# Replacements in a minibinder against 5-hydroxyisourate hydrolase

The target is 5-hydroxyisourate hydrolase from Pseudomonadota.

Target sequence: MPFRHWISTIALAAASSLAVAAEGSLSVHVLDQQTGTPAADMRVTLEARTGGAWHTIARGTTDADGRIKTLLKADQPLAAGDYRATFHTGDYFSAHHTATFFPEVPVVFHVQDAAQHYHIPLLLSPFGFSTYRGS

Starting binder: MTPFEKLIALDNQQKYLMMRYLAEGPTKAHLETYKSHALELEKALAEHFDYVRRHHGDEPDGRAMLAELAQMQRADANLIARFEREIAAQ

This is the structural model for those sequences.
């Protein structure tokens, strides 16, 4: 009997190591400064600006660690442009029976290099917040 | 620098370190630095709480300050515990 045709199977190995998008292109991390604990179960919406208008492209909810590790899914391309991540802080504080000045916190940011990972930290209290470009 | 000014400086540094913690994936060395600072803040909070309690504890403004310091102590304790857990998980 002729032996197997194995020739076509060898070419796969080298390309797959560069396509590791398991972490997604955008992540967030939220700490509740008033309690010193992660802000779990916080809704975050992501919008892209196209044609001068904002369009929702993703939604997520922070985990028990206050993180969304993959707000943009692997099959959603991240193009250069402007984005808005809106943290639904009012609902979060309402669920904790805490009044807040901020019904939501929008963070507008610019994506220049679509190949980079983007990370948005939020240090949050009912009456103030801080953010910075993460890595 | 007065004891109150030192406490405010430590609290501001805590905010900066928490931004770093949130912004980056922390190494064990980072977490030990964050924990060390939070322990320094814990000591300063306890010292100032005791001072206010002894000298102003029967005054309305003193009672309000004690409540604020107690909230800061609870938040700092939660951060210390979190850093200890994350260090142990490394």
């Amino acid at each position: 009997m002729p032996f197997r045709h194995w020739i076509s199977t060898i070419a796969l190995a080298a390309a797959s190591s560069l396509a590791v998008a398991a972490e997604g292109s955008l992540s967030v991390h939220v700490l509740d400064q008033q309690t010193g604990t992660p802000a779990a179960d916080m809704r975050v919406t992501l919008e892209a600006r196209t044609g001068g208008a904002w369009h929702t492209i993703a939604r997520g909810t922070t985990d028990a660690d206050g993180r969304i590790k993959t707000l943009l899914k692997a099959d959603q391309p991240l193009a250069a442009g402007d984005y808005r991540a809106t943290f639904h802080t009012g609902d979060y504080f309402s669920a904790h029976h805490t009044a807040t000045f901020f019904p939501e916190v929008p963070v507008v940011f610019h994506v220049q290099d679509a190949a980079q990972h983007y990370h948005i930290p939020l240090l949050l209290s009912p009456f103030g917040f801080s953010t910075y470009r993460g890595s | 620098m007065t004891p109150f000014e030192k406490l405010i400086a430590l609290d501001n540094q805590q905010k900066y370190l928490m931004m770093r913690y949130l912004a980056e994936g922390p190494t064990k060395a980072h977490l030990e630095t964050y924990k060390s600072h939070a322990l320094e803040l814990e000591k300063a909070l306890a010292e100032h709480f005791d001072y206010v309690r002894r000298h102003h504890g029967d005054e309305p403004d003193g009672r309000a300050m004690l409540a604020e310091l107690a909230q800061m102590q609870r938040a700092d304790a939660n951060l210390i515990a979190r850093f200890e857990r994350e260090i142990a998980a490394q």

All structures and outcomes here are computed predictions, not measurements of affinity.

## 1. D61L

Binder D61, in helix 3, makes no lasting contact with the target. What does leucine do there?

Result: The mutant is expected to be a weaker binder than the starting design, which remains the current lead. L61 also stays clear of the target, so contacts do not explain the loss.

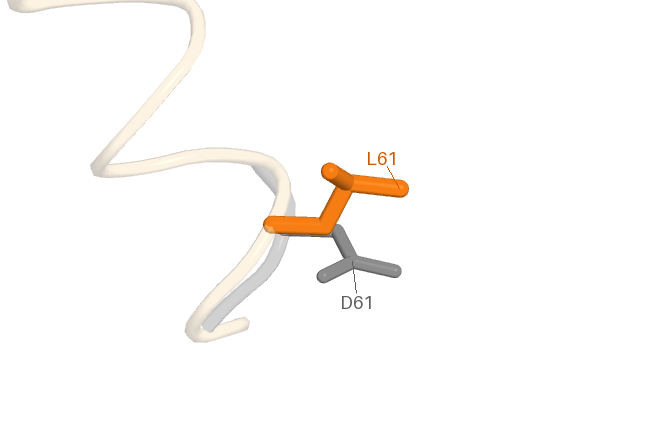
D61L, with the old side chain gray and the new one orange; target residues, otherwise blue, are too distant to appear. Dashes in these pictures mark polar contacts in a single prediction; some don't hold up in repeat predictions, and the text doesn't count them.

## 2. K6R

Binder K6, in helix 1, also lies off the interface. Does arginine change anything?

Result: Predicted binding is about the same, and the replacement is not kept. R6 preserves the charge without engaging the target, although binder L22 loses contact with target V30.

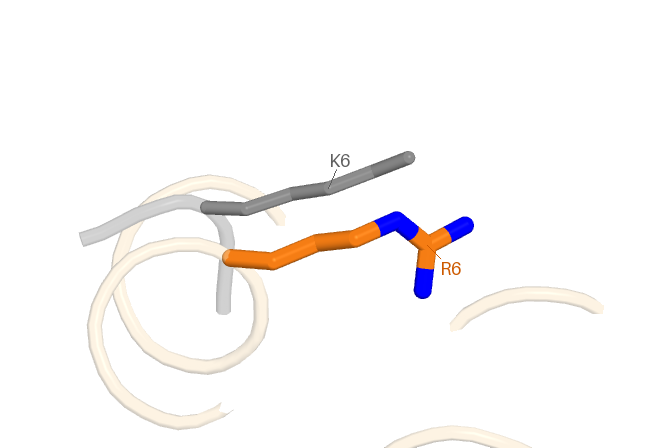
K6R, with no target residue near enough to draw.

## 3. K15R/L22F/N78L

In binder helix 1, K15 grazes target L123, while L22 rests against target H29, V30, L31 and L123 and hydrogen-bonds through its backbone to H119. In helix 3, N78 hydrogen-bonds to the target's T35 backbone and touches G36 and T37. What follows from replacing all three?

Result: A far weaker binder is expected, with no reliable placement on the target. Phenylalanine may crowd the site, and leucine cannot make asparagine's side-chain hydrogen bond, but the effects cannot be separated.

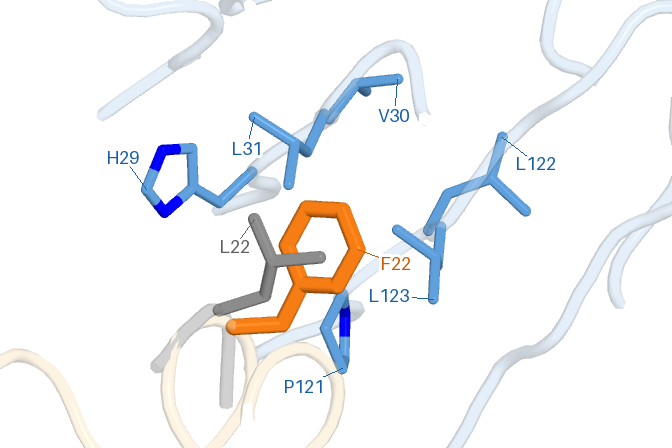
L22F, laid onto the lead's pose beside target H29, V30, L31 and L123.

## 4. L22Q

Binder L22 lies across the target strands carrying L31 and L123. How does glutamine alone compare?

Result: This mutant is expected to be a much weaker binder, and its position is uncertain. Burying a polar amide against this largely nonpolar surface is probably costly.

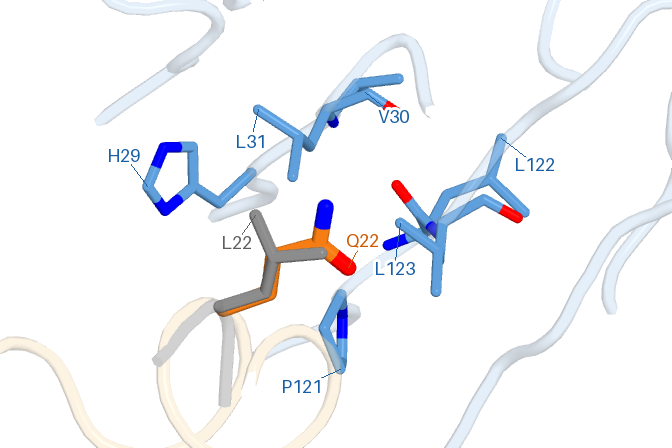
L22Q, overlaid on the lead's pose near target H29, L31, P121 and L123.

## 5. A75G

Binder A75, in helix 3, sits against target T35. What happens without its methyl group?

Result: The prediction is a far weaker binder with no dependable pose. Glycine may both remove a close contact and loosen the helix that presents binder N78 and L79.

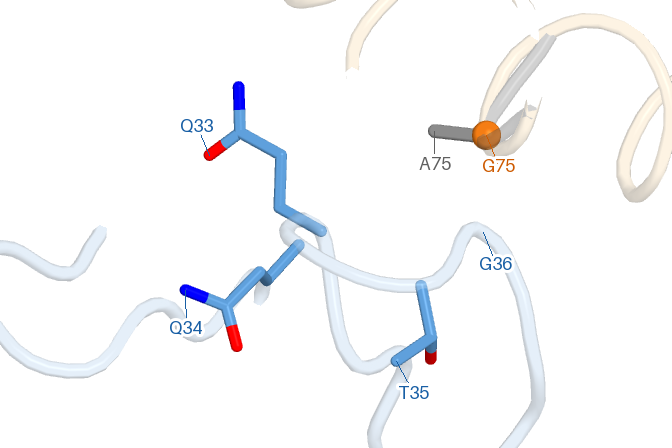
A75G, placed on the lead's pose beside target Q33, Q34, T35 and G36.

## 6. L22V

The side chain of binder L22 contacts target H29, V30, L31 and L123. How does the shorter valine fare?

Result: The mutant is expected to be a stronger binder and becomes the current lead. V22 keeps target H29, L31 and the H119 hydrogen bond, trading V30 and L123 for P121. Binder M19 loses target P121 and T131. A compact nonpolar group seems to suit the site, though the contacts leave valine's advantage unclear.

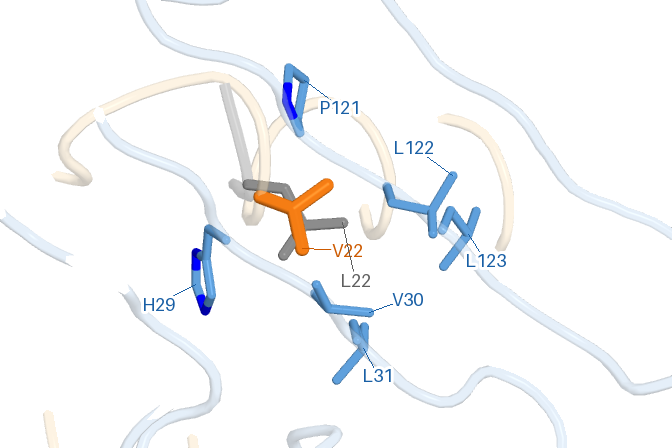
L22V among target H29, V30, L31, P121 and L123.

## 7. K15M/E24T/R74P

Binder K15 now contacts target Q33. The binder's loop residue E24 and helix 3 residue R74 just brush target S135 and T35, respectively. What do these replacements do together?

Result: They are expected to give a much weaker binder that cannot be placed reliably. Proline may disrupt helix 3 beside A75, but the other replacements could contribute.

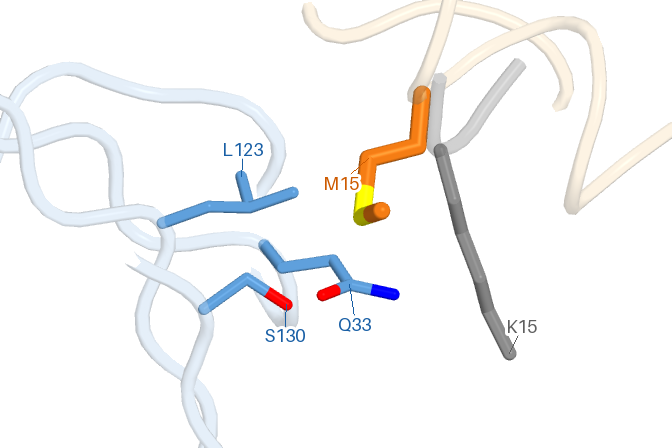
K15M, superimposed on the lead's pose near target Q33, L123 and S130.

## 8. A23M

Binder A23, ending helix 1, touches target P121 and shares a backbone hydrogen bond with S135. What does a longer side chain bring?

Result: A weaker binder is expected. M23 keeps both interactions and adds target Y132, so the contacts do not account for the decline.

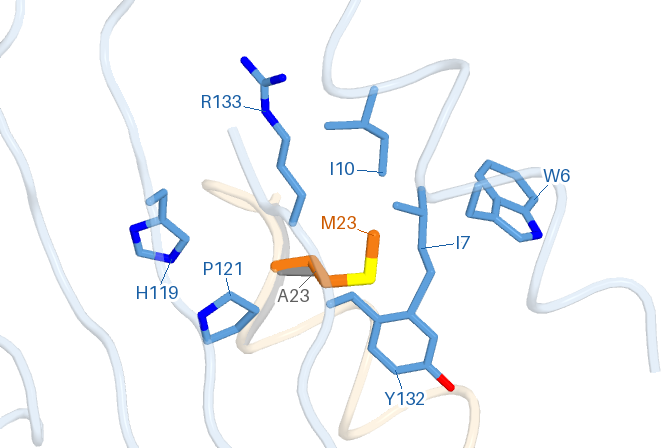
A23M, with the old binder laid onto the new pose, near target H119, P121, Y132 and R133.

## 9. Q71M

In the current lead, helix 3 residue Q71 only skims target Q34. How does methionine compare?

Result: The mutant is expected to bind about equally well and is not adopted. M71 has no persistent target contact, while binder M19 regains target P121. The glutamine apparently contributes little here.

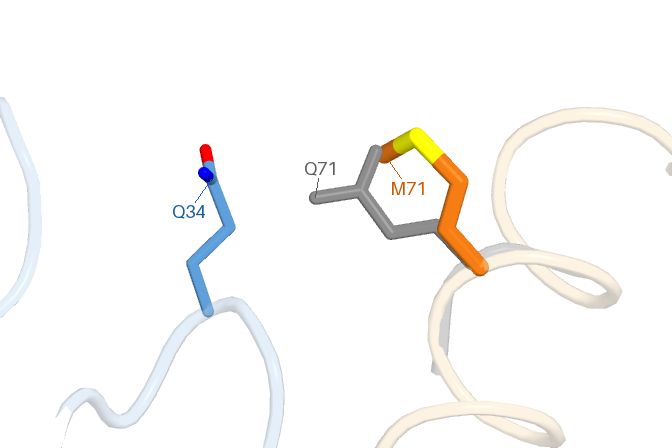
Q71M beside target Q34.

## 10. Y21L/V22Y/R74Y

Binder Y21, in helix 1, leans on target H29; binder V22 meets target H29, L31 and P121; and binder R74 grazes target T35. What comes of changing all three?

Result: The mutant is expected to be a far weaker binder, without a trustworthy pose. Losing the ring at 21 or crowding position 22 could be responsible, but neither is isolated.

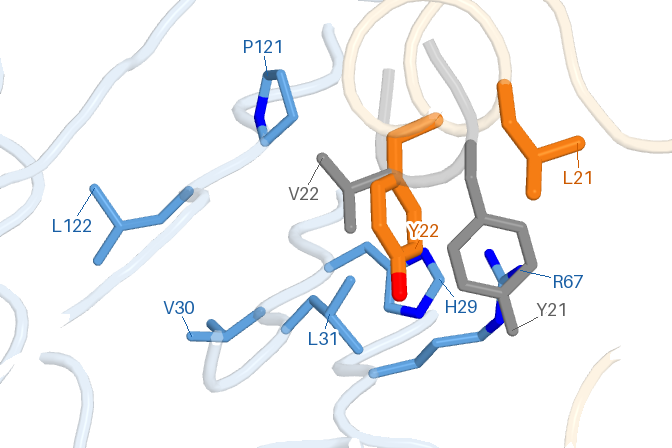
V22Y and Y21L, laid onto the lead's pose near target H29, L31, R67 and P121.

## 11. D61L

Binder D61 still lacks a stable target contact. How does leucine fare with V22 present?

Result: Again, a weaker binder is expected. L61 remains off the interface, and binder A23 gains target Y132. The cost may be indirect, perhaps from exchanging a surface charge for an oily group.

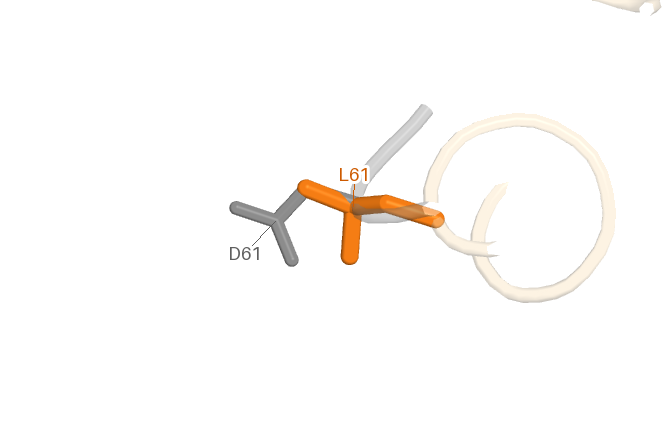
D61L, with no target residue within drawing range.

## 12. K15L

Binder K15 lies against target Q33. What if it becomes nonpolar?

Result: The expected binder is neither stronger nor weaker, so K15 stays. L15 touches target Q33 and L123, and binder M19 regains target P121. The positive charge appears dispensable.

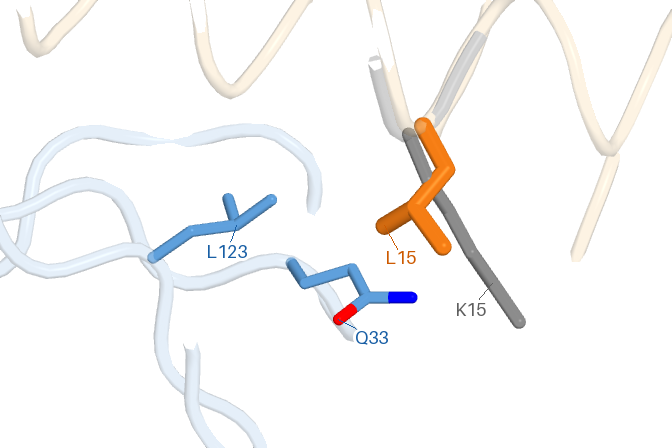
K15L beside target Q33 and L123.

## 13. Y21R

Binder Y21 rests against target H29. What does arginine do in its place?

Result: A much weaker binder is expected, and no convincing pose emerges. A flexible, charged chain probably substitutes poorly for an aromatic ring against histidine.

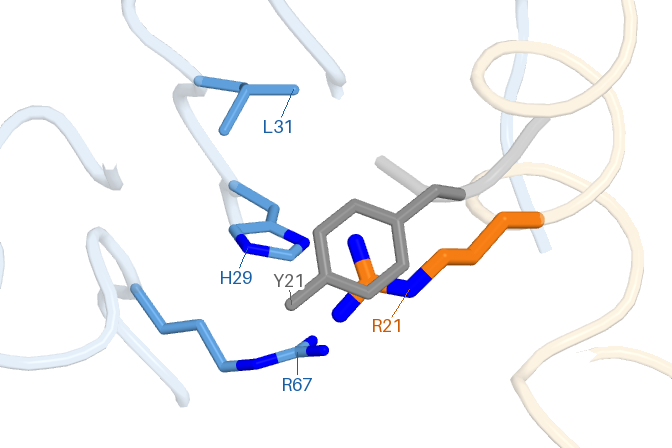
Y21R, overlaid on the lead's pose near target H29, L31 and R67.

## 14. M18D/R74Q/R82Y

Binder M18, in helix 1, contacts target L31, Q33 and L123. In helix 3, R74 brushes target T35, while R82 touches target P38 and forms a salt bridge with D65. How does this combination fare?

Result: It is expected to be a far weaker binder. D18 still meets target L31 and L123, Q74 grazes T35, and Y82 keeps P38 but loses the salt bridge. Binder E86 now sits near the like-charged target D65. Binder Y21 gains a hydrogen bond to target R67. Burying aspartate against leucines is a plausible cause, though untested alone.

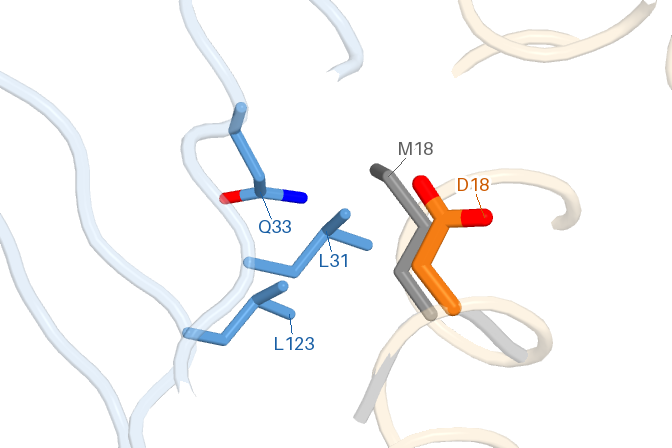
M18D beside target L31, Q33 and L123.

## 15. V22I/A23R/R82Y

Binder V22 and A23 both touch target P121, and binder R82 pairs with target D65. What is the net effect of replacing them?

Result: Expected binding is essentially unchanged, and the current lead stands. I22 adds target L122 and L123, and R23 hydrogen-bonds to the target's R133 backbone. Y82 again loses the salt bridge, with binder E86 near target D65. Gains and losses may cancel.

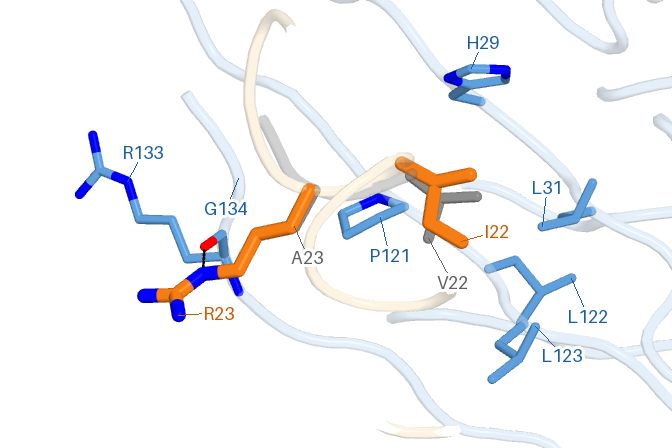
V22I and A23R near target H29, L31, P121, L123 and R133.

## 16. N78D

Binder N78 hydrogen-bonds to the target's T35 backbone and lies against G36 and T37. How does the similarly shaped aspartate compare?

Result: The mutant is expected to be a much weaker binder, with its placement unresolved. Aspartate's charged side chain cannot donate a hydrogen bond to a backbone carbonyl, which likely explains the loss.

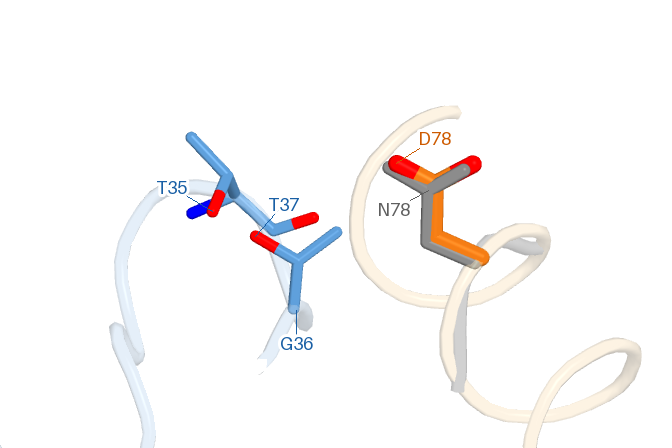
N78D, placed on the lead's pose beside target T35, G36 and T37.

## 17. Y21G

What happens when binder Y21, which contacts target H29, loses its side chain entirely?

Result: A far weaker binder is expected, with no reliable pose. As with arginine, losing the ring probably matters, and glycine may also destabilize helix 1.

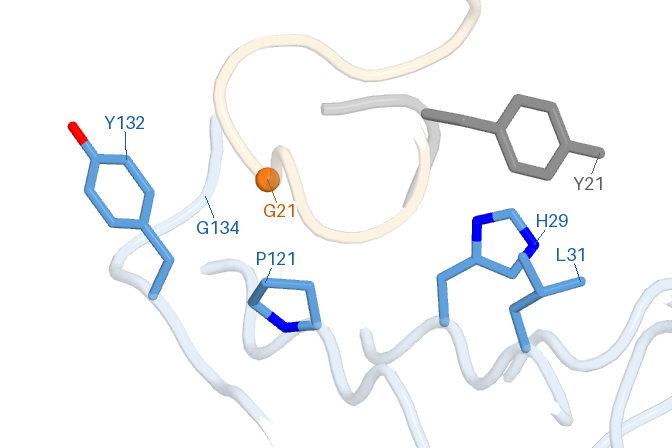
Y21G, superimposed on the lead's pose near target H29, L31 and P121.

## 18. Y16A/V22L/R82L

Binder Y16, in helix 1, has no lasting target contact. Binder V22 touches target H29, L31 and P121, and binder R82 engages target P38 and D65. What do these replacements produce?

Result: The mutant is expected to be a stronger binder and becomes the current lead. A16 stays off the target, L22 recovers its original contacts, and L82 only skims target L31 and P38. Binder M19 gains target P121, and binder A23 gains target Y132. Since valine previously beat leucine, the benefit may involve positions 16 or 82, but no single replacement can be credited.

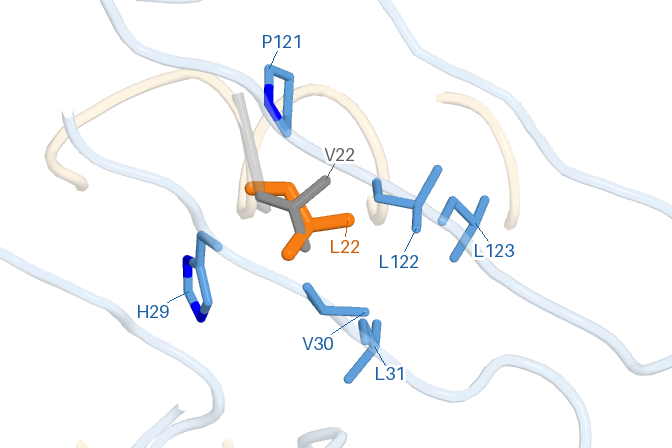
V22L among target H29, V30, L31, P121 and L123.

## The best design and what the predictions favor

The best design differs from the start by Y16A/R82L and is expected to be a far stronger binder.

Final binder: MTPFEKLIALDNQQKALMMRYLAEGPTKAHLETYKSHALELEKALAEHFDYVRRHHGDEPDGRAMLAELAQMQRADANLIALFEREIAAQ

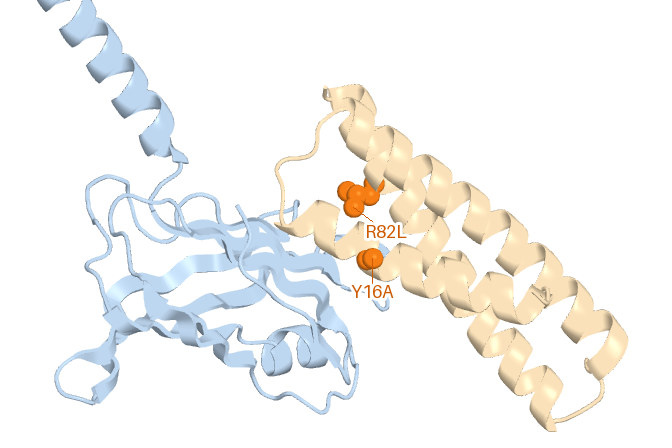
The final complex, with the target pale blue, the binder pale orange and the Y16A/R82L side chains as orange spheres.

The predictions favor a nonpolar face on binder helix 1, with M18, M19 and residue 22 covering target L31, P121 and L123. Position 22 suits leucine or valine, and isoleucine is tolerated in combination. Tyrosine is preferred at 21 against target H29, and alanine over methionine at 23. On helix 3, A75 and the N78 amide fit against target T35, while binder L79 covers target L31 and G36. Binder positions 15 and 71 are more permissive, and the R82 salt bridge is not essential.

The replacements to avoid are glutamine at 22, arginine or glycine at 21, glycine at 75, aspartate at 78 and leucine at 61. Aromatics at 22, aspartate at 18 and proline at 74 are also suspect, although they appear only alongside other changes.